The target is MT3158, an uncharacterized protein from Mycobacterium tuberculosis. Its site spans a helical segment and several loops, where histidines, tyrosines and isoleucines lie among charged residues.

Target sequence: MVRETRVRVARVYEDIDPDDGQRVLVDRIWPHGIRKDDQRVGIWCKDVAPSKELREWYHHQPERFDEFASRYQEELHDSAALAELRKLTGRSVVTPVTATRHVARSHAAVLAQLLNGR

Starting antibody Fv: VH: EVQLVESGGGLVKPGGSLRLSCAASGFTFSEYFMHWVRQTPEKRLEWVATISDTGRVSYFPDSVKGRFTISRDNAKNSLYLQMNSLRAEDTAVYYCARVLDYYMLPYIFAIDVWGQGTTVTVSS VL: DIVMTQTPLSLSVTPGQPASISCKSSQRLENSDGDTFLNWYLQKPGQSPQLLIYYLSFRYSGVPDRFSGSGSGTDFTLKISRVEAEDVGVYYCMQDYTDPFTFGGGTKVEIK

The two are predicted to dock like this:
């Protein structure tokens, strides 16, 4: 039996949407000003985040998003962290959460597409 | 022509209150995190407060927590610092500060635009 | 709180000569991936501070390439390859690794 998964992404600095289900912080670095027990975060899955090299290469060049997404997916090949995240989607709606303001051009958007595509 | 203009500084007695304002222009204010940073008479720089772009998250060092409140009005492109229970050590030039915002995957809280500052003096 | 210590407190430089400013932190400013959260500002006489370098070594837009930042762990350096008259002022390092965000005490650069 396959459970339906809805594609969602969220910012940690915005209000929680009740439809988010299980929220998962997918950033390497804990967002400033957010307590460790804050409900905005849910689970912290830092090991799914992009490498430092990829983050530096991309960091202010949004026109590179398609190449970023391709290279990030290569980094996620055989990722135990991604596999664990996929297991969560079998139980509920999962919403990747990030601190970045530019959610649509972020790793969280890439993760949401991967989790939604079967 | 990115500008931050602070106002509301002045002389106040210990225990008093003061409200600082910062008018922003030349950029989309609602897209940026903001700081207040102060410079003491000894020329030391001290972070005072941060507020998120939406205004929903704010945070402070222990030295001012509970006494200072940061807020913003994005419709008016304005940032505020409410300072209560002022002490002599709060004497400083207060800068409105814009947080650098590139497409960073770890957040960086460097300051790319500083206002001209407004002077607060807390003295008997 | 992370204490940021700058040396020297001041330096006088002949125009066209290099300058080097040290900033040391009381604890490491890098995460396990090597991201390093150190910034440099210049405050020219009578002005507000301005950003030079962020994220250890990235030059802010419009900053001349004679400025460079480097370092690791707790030891950081700002270098000016050829000091010009416009470079006079007080230089501050800042860590944004963890709150409270903290600044160094400043290094005054003068032309002799």
């Amino acid at each position: 039996m396959v459970r339906e998964t809805r594609v969602r992404v969220a910012r940690v600095y915005e209000d929680i949407d009740p439809d988010d289900g299980q929220r998962v912080l997918v950033d390497r670095i804990w967002p400033h000003g957010i307590r460790k027990d804050d409900q905005r975060v849910g689970i912290w899955c830092k090991d799914v985040a992009p490498s430092k090299e990829l983050r530096e290469w991309y960091h202010h060049q949004p026109e590179r998003f398609d190449e970023f997404a391709s290279r990030y997916q290569e980094e996620l090949h055989d990722s135990a962290a991604l596999a664990e995240l996929r297991k969560l989607t079998g139980r509920s709606v999962v919403t990747p959460v990030t601190a970045t303001r530019h959610v649509a051009r972020s790793h969280a958007a890439v993760l949401a597409q991967l989790l939604n595509g079967r | 022509e990115v500008q931050l203009v602070e106002s509301g500084g002045g002389l106040v007695k210990p225990g008093g209150s003061l409200r600082l304002s910062c008018a922003a222009s030349g950029f989309t204010f609602s897209e940026y995190f903001m700081h207040w940073v102060r410079q003491t008479p000894e020329k030391r720089l001290e972070w005072v407060a941060t507020i998120s772009d939406t205004g929903r998250v704010s945070y402070f060092p222990d030295s001012v927590k509970g006494r200072f409140t940061i807020s913003r009005d994005n419709a008016k492109n304005s940032l505020y610092l409410q300072m209560n229970s002022l002490r002599a050590e709060d004497t400083a030039v207060y800068y409105c500060a814009r947080v650098l915002d590139y497409y960073m995957l770890p957040y960086i809280f460097a300051i790319d635009v500083w206002g001209q500052g407004t002077t607060v003096t807390v003295s008997s | 709180d992370i204490v940021m210590t700058q040396t020297p407190l001041s330096l006088s430089v002949t125009p066209g000569q290099p300058a080097s400013i040290s900033c040391k932190s009381s604890q490491r400013l890098e995460n396990s991936d090597g991201d390093t959260f150190l910034n440099w500002y210049l405050q020219k006489p009578g002005q507000s501070p301005q950003l030079l370098i962020y994220y250890l070594s990235f030059r802010y837009s419009g900053v001349p390439d004679r400025f460079s930042g480097s370092g690791s762990g707790t030891d950081f350096t700002l270098k000016i390859s050829r000091v010009e008259a416009e470079d006079v002022g007080v230089y501050y390092c800042m860590q944004d690794y963890t709150d409270p965000f903290t600044f160094g005490g400043g290094t005054k650069v003068e032309i002799k």

All structures and effects on binding are computed estimates, presumably reasonable but not measured. Binder residues are marked VH or VL and numbered sequentially along each chain; unmarked residues are the target's. Each design is built on and compared with the baseline, the best design so far.

Given VH Glu31 to Asp and VH Tyr107 to Trp, the first design is expected to bind slightly better than the starting Fv, and becomes the baseline. In CDR-H3, where tyrosine only grazed Ala99, tryptophan lies against Asp27 and Ile29 and hydrogen-bonds to the Ile29 backbone, while its own backbone bonds to His32. This may outweigh a cost in CDR-H1, where the shorter aspartate loses the salt bridge to Arg101.

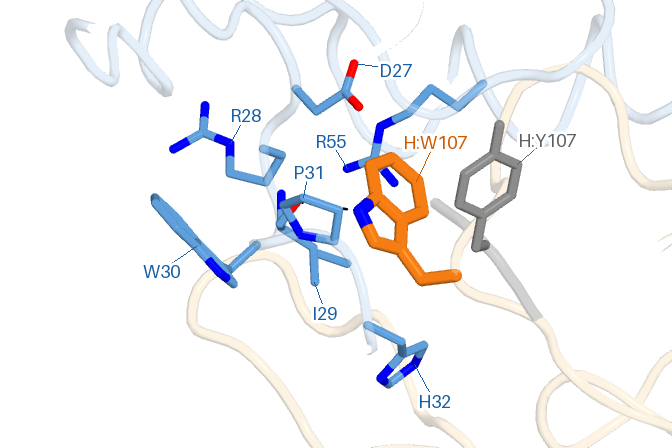
VH Tyr107 to Trp, with the old side chain gray, the new one orange, and target residues including Asp27, Ile29 and His32 blue. Each close-up shows one of several predicted models, with close polar atoms joined by dashes; the text follows the consensus of the predictions, so the two can differ.

The design combining VH Arg56 to Ser, VH Trp107 to Tyr and VL Phe58 to Ile is modelled as a poorer binder. Serine in CDR-H2 trades a salt bridge with Asp15 for a hydrogen bond to the Tyr13 backbone, and isoleucine in CDR-L2 loses the ring's packing against Glu56 and His59. The restored tyrosine still engages Asp27 and Ile29, making the other substitutions likelier causes.

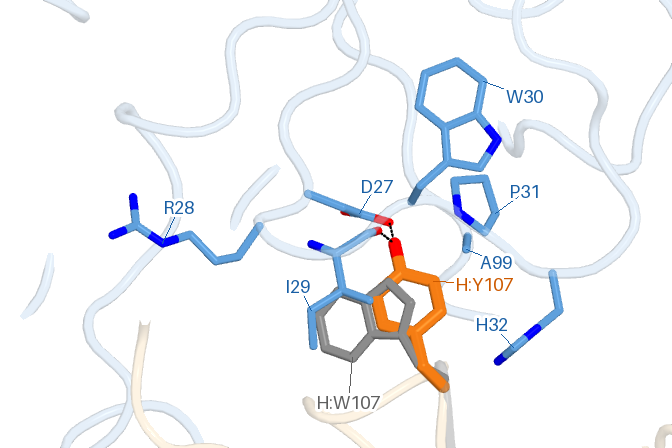
VH Trp107 to Tyr beside Asp27, Ile29, Trp30 and Pro31.

Prediction places VH Asp53 to Trp, VH Arg56 to Met and VL Tyr55 to Ala level with the baseline, which is retained. CDR-H2 gives up salt bridges to Arg11 and Asp15, but tryptophan covers Arg11, Tyr13 and Arg101 and hydrogen-bonds to Glu14, while methionine meets Glu14 and Asp15. Alanine loses the hydrogen bond to Glu56. New packing apparently offsets the lost polar contacts.

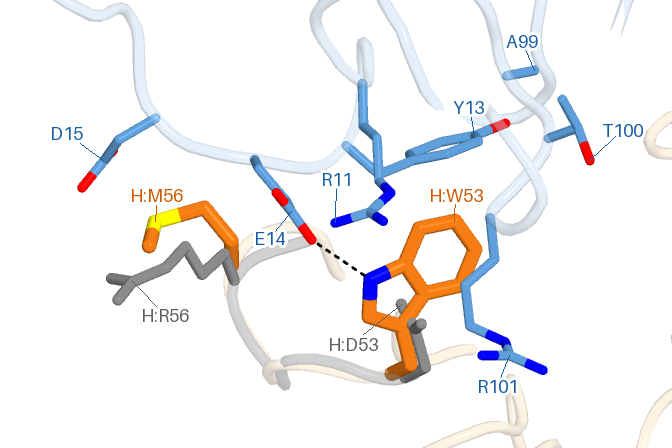
VH Asp53 to Trp and VH Arg56 to Met near Arg11, Tyr13, Glu14 and Asp15.

With VH Ser58 to Thr, VH Tyr103 to Gln and VL Tyr97 to Lys in place, predicted binding is about the same, and the baseline stays. Tyrosine in CDR-H3 rested against His60, Pro62 and His102; glutamine meets Tyr58, His59 and His102 and hydrogen-bonds to the His102 and Arg105 backbones, perhaps compensating for the ring. The other positions make little or no contact.

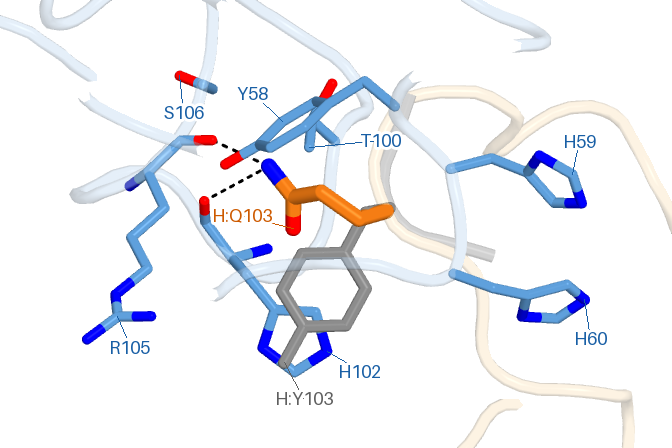
VH Tyr103 to Gln among Tyr58, His59, His102 and Arg105.

With VH Leu100 to Ile, VH Tyr102 to Ser and VL Tyr55 to Arg, the modelled complex seems more loosely bound. Serine is too small to reproduce the ring's packing against His59 and His60. That loss may dominate, although isoleucine now reaches His60 and arginine replaces a hydrogen bond to Glu56 with a salt bridge.

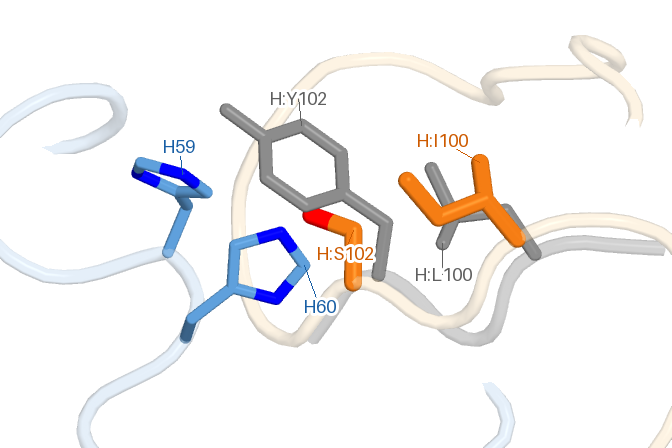
VH Tyr102 to Ser and VH Leu100 to Ile beside His59 and His60.

VL Asp33 to Trp and VL Phe101 to Asn together yield a weaker predicted binder. Tryptophan in CDR-L1 touches Arg28 and Lys46 but, being uncharged, cannot keep the salt bridge to Arg28. Asparagine in CDR-L3 loses the aromatic contact with His32. Either loss could be responsible.

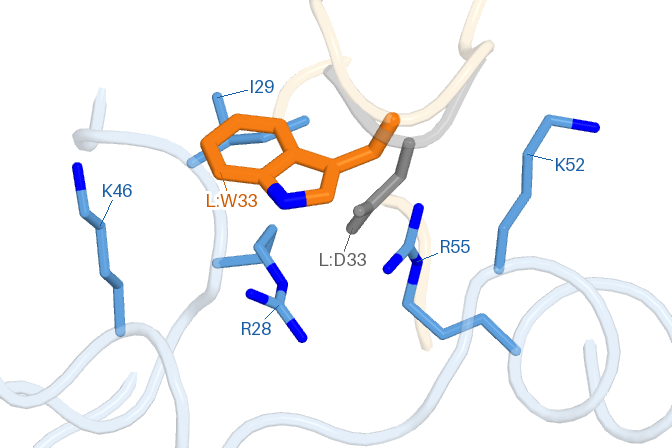
VL Asp33 to Trp near Arg28 and Lys46.

Given VH Val57 to Trp, VH Tyr59 to His and VH Val99 to Trp, the design is expected to fall short of the baseline. VH Val57 fitted against Tyr13 and Ile34, whereas its bulky replacement engages Gly33 instead. Histidine loses the tyrosine's contacts with His32 and Gly33. VH position 99 has no stable target contact either way, so any effect there is probably indirect.

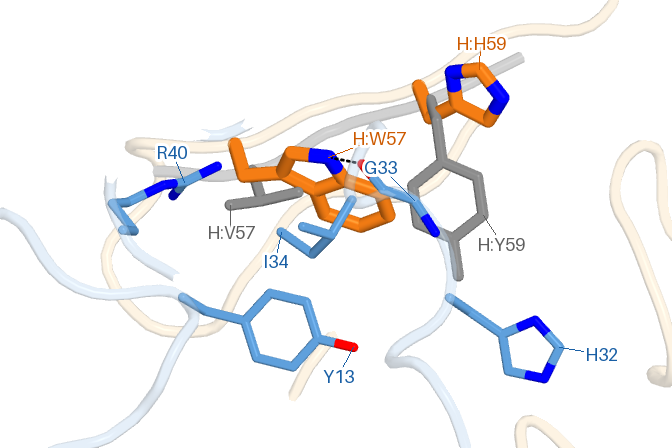
VH Val57 to Trp and VH Tyr59 to His near Tyr13, His32, Gly33 and Ile34.

The design carrying VH Tyr103 to Ala, VH Phe109 to Tyr and VL Asp99 to Ser is computed to be a compromised binder. Alanine keeps His60 but loses Pro62 and His102, without the side-chain hydrogen bonds that glutamine supplied. The salt bridge from VH Asp101 to Arg101 also disappears. The other substitutions leave their His32 contacts unchanged, which points tentatively to alanine.

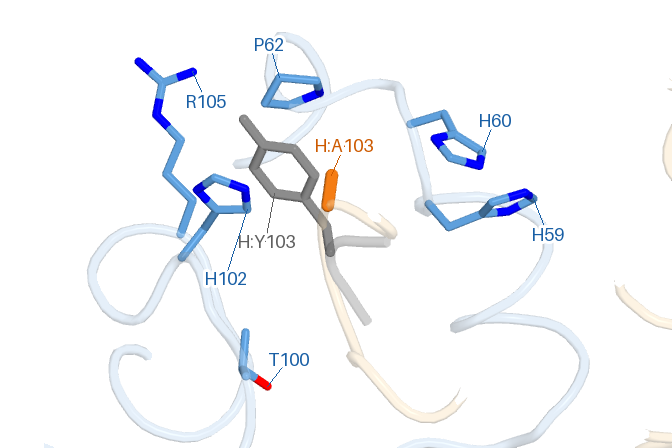
VH Tyr103 to Ala beside His60, Pro62 and His102.

Prediction places VH Leu100 to Ala, VH Met104 to Gly and VH Trp107 to Tyr above the baseline, and all are carried forward. Tyrosine keeps Ile29 and His32 and hydrogen-bonds to Arg55, while alanine, like leucine, makes no lasting contact. Glycine surrenders methionine's extensive packing, including against Arg55, Tyr58 and Phe68. Smaller residues may let CDR-H3 settle differently, since VH Tyr103 leaves His60, meets Tyr58 and hydrogen-bonds to His59 and His102.

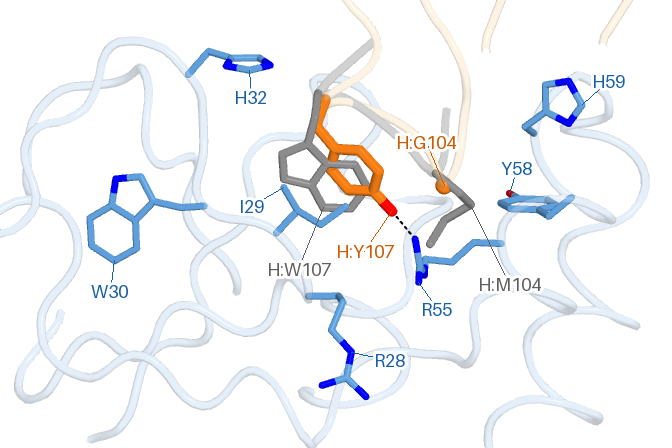
VH Trp107 to Tyr and VH Met104 to Gly near Ile29, His32, Arg55 and Tyr58.

With VH Ser58 to Thr, VH Ala110 to Thr and VL Tyr97 to Phe in place, the Fv is predicted to bind less well than the new baseline. Neither VH position holds a target contact before or after, and either VL ring only brushes His32. Elsewhere, VH Ser52 and VH Thr54 disengage from Tyr13, but the substituted residues' own contacts do not explain the decline.

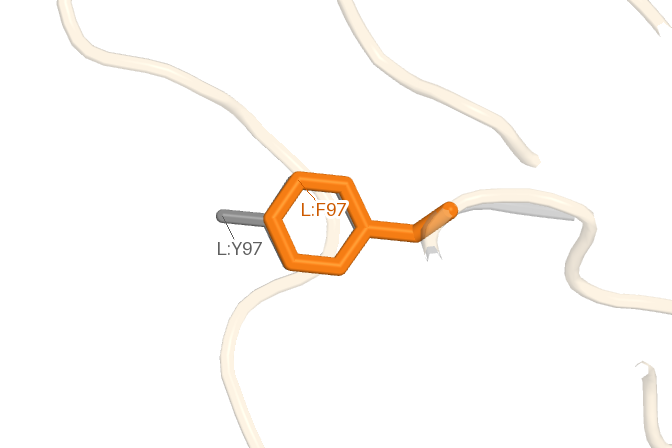
VL Tyr97 to Phe, with no target residue close enough to draw.

With VH Ser58 to Thr, VL Tyr97 to Phe and VL Pro100 to Ser, the modelled complex seems more tightly bound, and this design becomes the baseline. None of these residues gains a contact, but neighbouring VL Asp99 now packs against His32 and hydrogen-bonds to it. Removing proline may relax CDR-L3. However, this design also lacks the previous one's VH Thr110, so serine's contribution is not isolated.

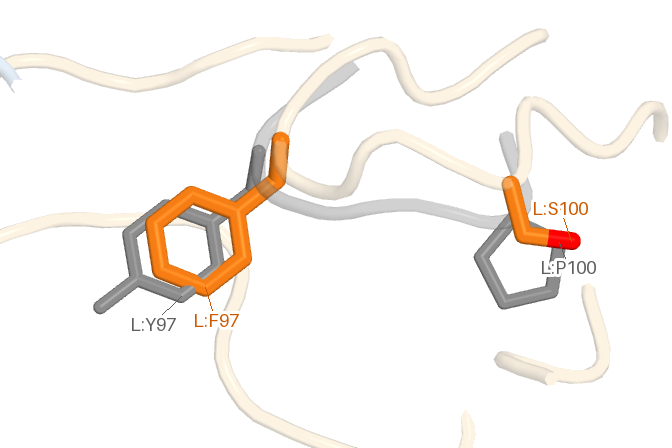
VL Tyr97 to Phe and VL Pro100 to Ser, with no target residue near enough to show.

VH Asp53 to Glu, VH Tyr59 to Lys and VL Asp33 to Trp yield a far weaker predicted binder. Glutamate keeps the salt bridge to Arg11 and adds Arg101, but VH Asp101 loses that same partner. Lysine abandons His32, and tryptophan again removes the salt bridge to Arg28. Both losses echo earlier designs, suggesting that the original ring and charge matter.

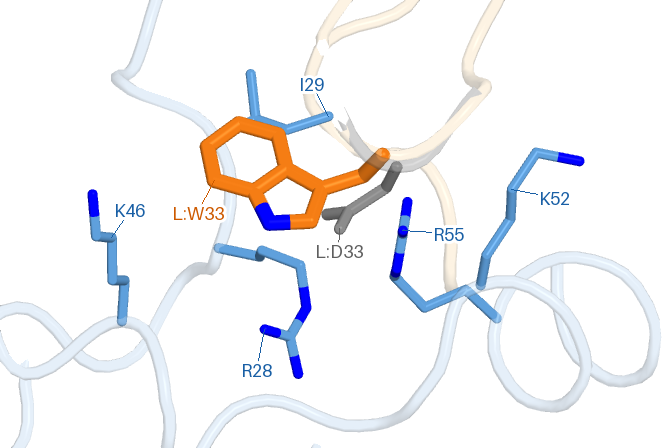
VL Asp33 to Trp beside Arg28, Ile29 and Lys46.

Given VH Gly104 to Asp, VL Gly34 to Asp and VL Phe58 to Ile, the design is expected to bind less well than the baseline. Where the glycines scarcely reached the target, VH Asp104 hydrogen-bonds to His59 and the VL Asp34 backbone to Lys52. Isoleucine, however, loses Glu56, and VH Tyr103 leaves Tyr58. Reduced loop flexibility or the missing VL ring may outweigh the new bonds.

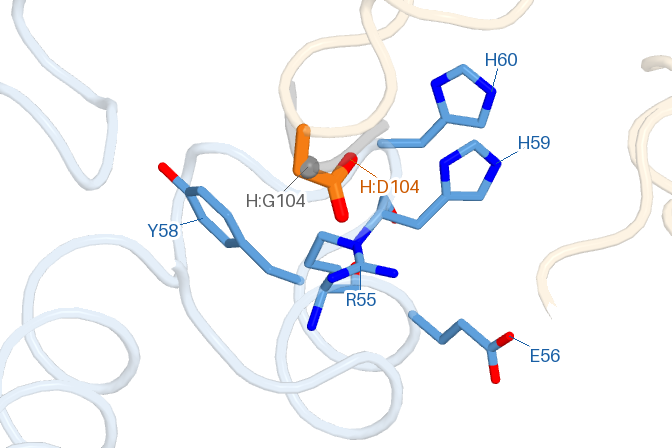
VH Gly104 to Asp next to Tyr58 and His59.

The design with VH Tyr107 to Leu, VL Asp33 to His and VL Tyr55 to Thr is predicted to be a far poorer binder. It replaces side chains that packed against Asp27 and Ile29, paired with Arg28 and hydrogen-bonded to Glu56, respectively. The Fv cannot be placed reliably on the target, so its new contacts are unknown.

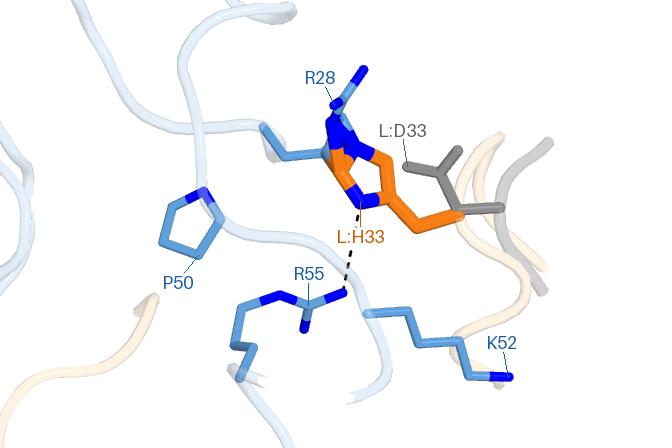
VL Asp33 to His, shown with Arg28, Lys52 and Arg55.

Prediction places VH Ser52 to Tyr, VH Arg56 to Glu and VH Leu105 to Gln level with the baseline, so they are not kept. Tyrosine retains Tyr13 and adds a hydrogen bond to the His32 backbone. Glutamine exchanges leucine's contacts with Arg55 and His59 for Asp27, His107 and a hydrogen bond to Thr100. These gains may balance the glutamate, which turns a salt bridge with Asp15 into like-charge repulsion.

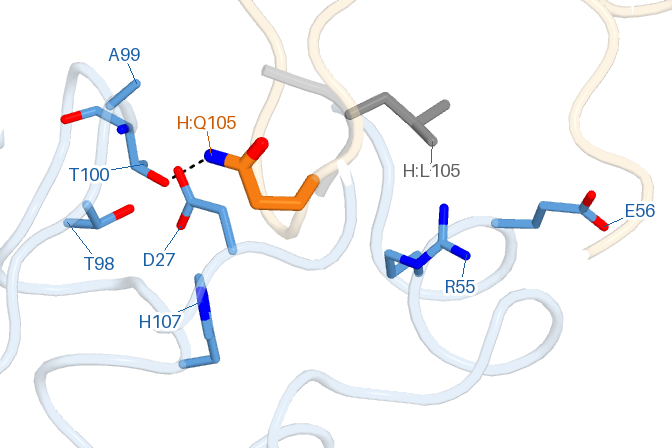
VH Leu105 to Gln near Asp27, Thr100 and His107.

The best design overall is the eleventh, predicted with a confident interface to bind far better than the starting Fv. It carries VH Glu31 to Asp, VH Ser58 to Thr, VH Leu100 to Ala, VH Met104 to Gly, VL Tyr97 to Phe and VL Pro100 to Ser, with VH Tyr107 restored.

Its sequence: VH: EVQLVESGGGLVKPGGSLRLSCAASGFTFSDYFMHWVRQTPEKRLEWVATISDTGRVTYFPDSVKGRFTISRDNAKNSLYLQMNSLRAEDTAVYYCARVADYYGLPYIFAIDVWGQGTTVTVSS VL: DIVMTQTPLSLSVTPGQPASISCKSSQRLENSDGDTFLNWYLQKPGQSPQLLIYYLSFRYSGVPDRFSGSGSGTDFTLKISRVEAEDVGVYYCMQDFTDSFTFGGGTKVEIK

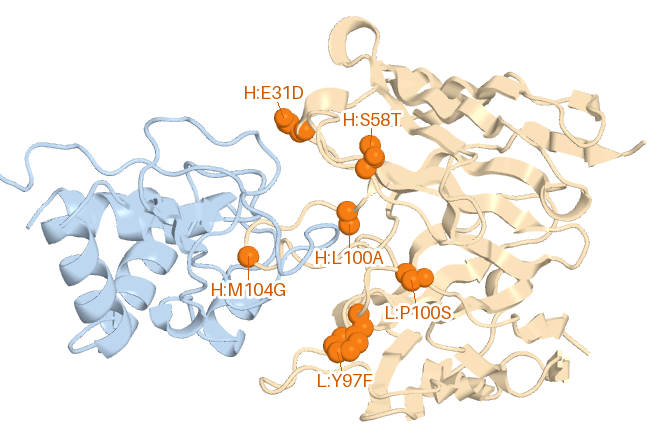
The whole final complex, with the target pale blue, the binder pale orange and side chains that differ from the start as orange spheres.

The predictions favor acidic residues facing this target's arginines: VL Asp33 at Arg28, VH Asp101 at Arg101 and the untested VL Asp35 at Arg55. They also favor aromatic rings around its histidines, with VH Tyr59, VH Phe109 and VL Phe101 at His32, and VH Tyr102 and VL Phe58 at His59. VH position 107 suits an aromatic against Ile29, VH position 57 a compact hydrophobic residue, and VH position 103 a side chain long enough to reach His102, such as tyrosine or glutamine. The CDR-H2 salt bridges appear replaceable when other contacts compensate.

Small residues at VH positions 100 and 104 and serine at VL position 100 accompany predicted gains, although grouped substitutions leave individual credit uncertain. The predictions disfavor removing the charge of VL Asp33, shrinking the rings around the histidines without compensation, and enlarging VH Val57.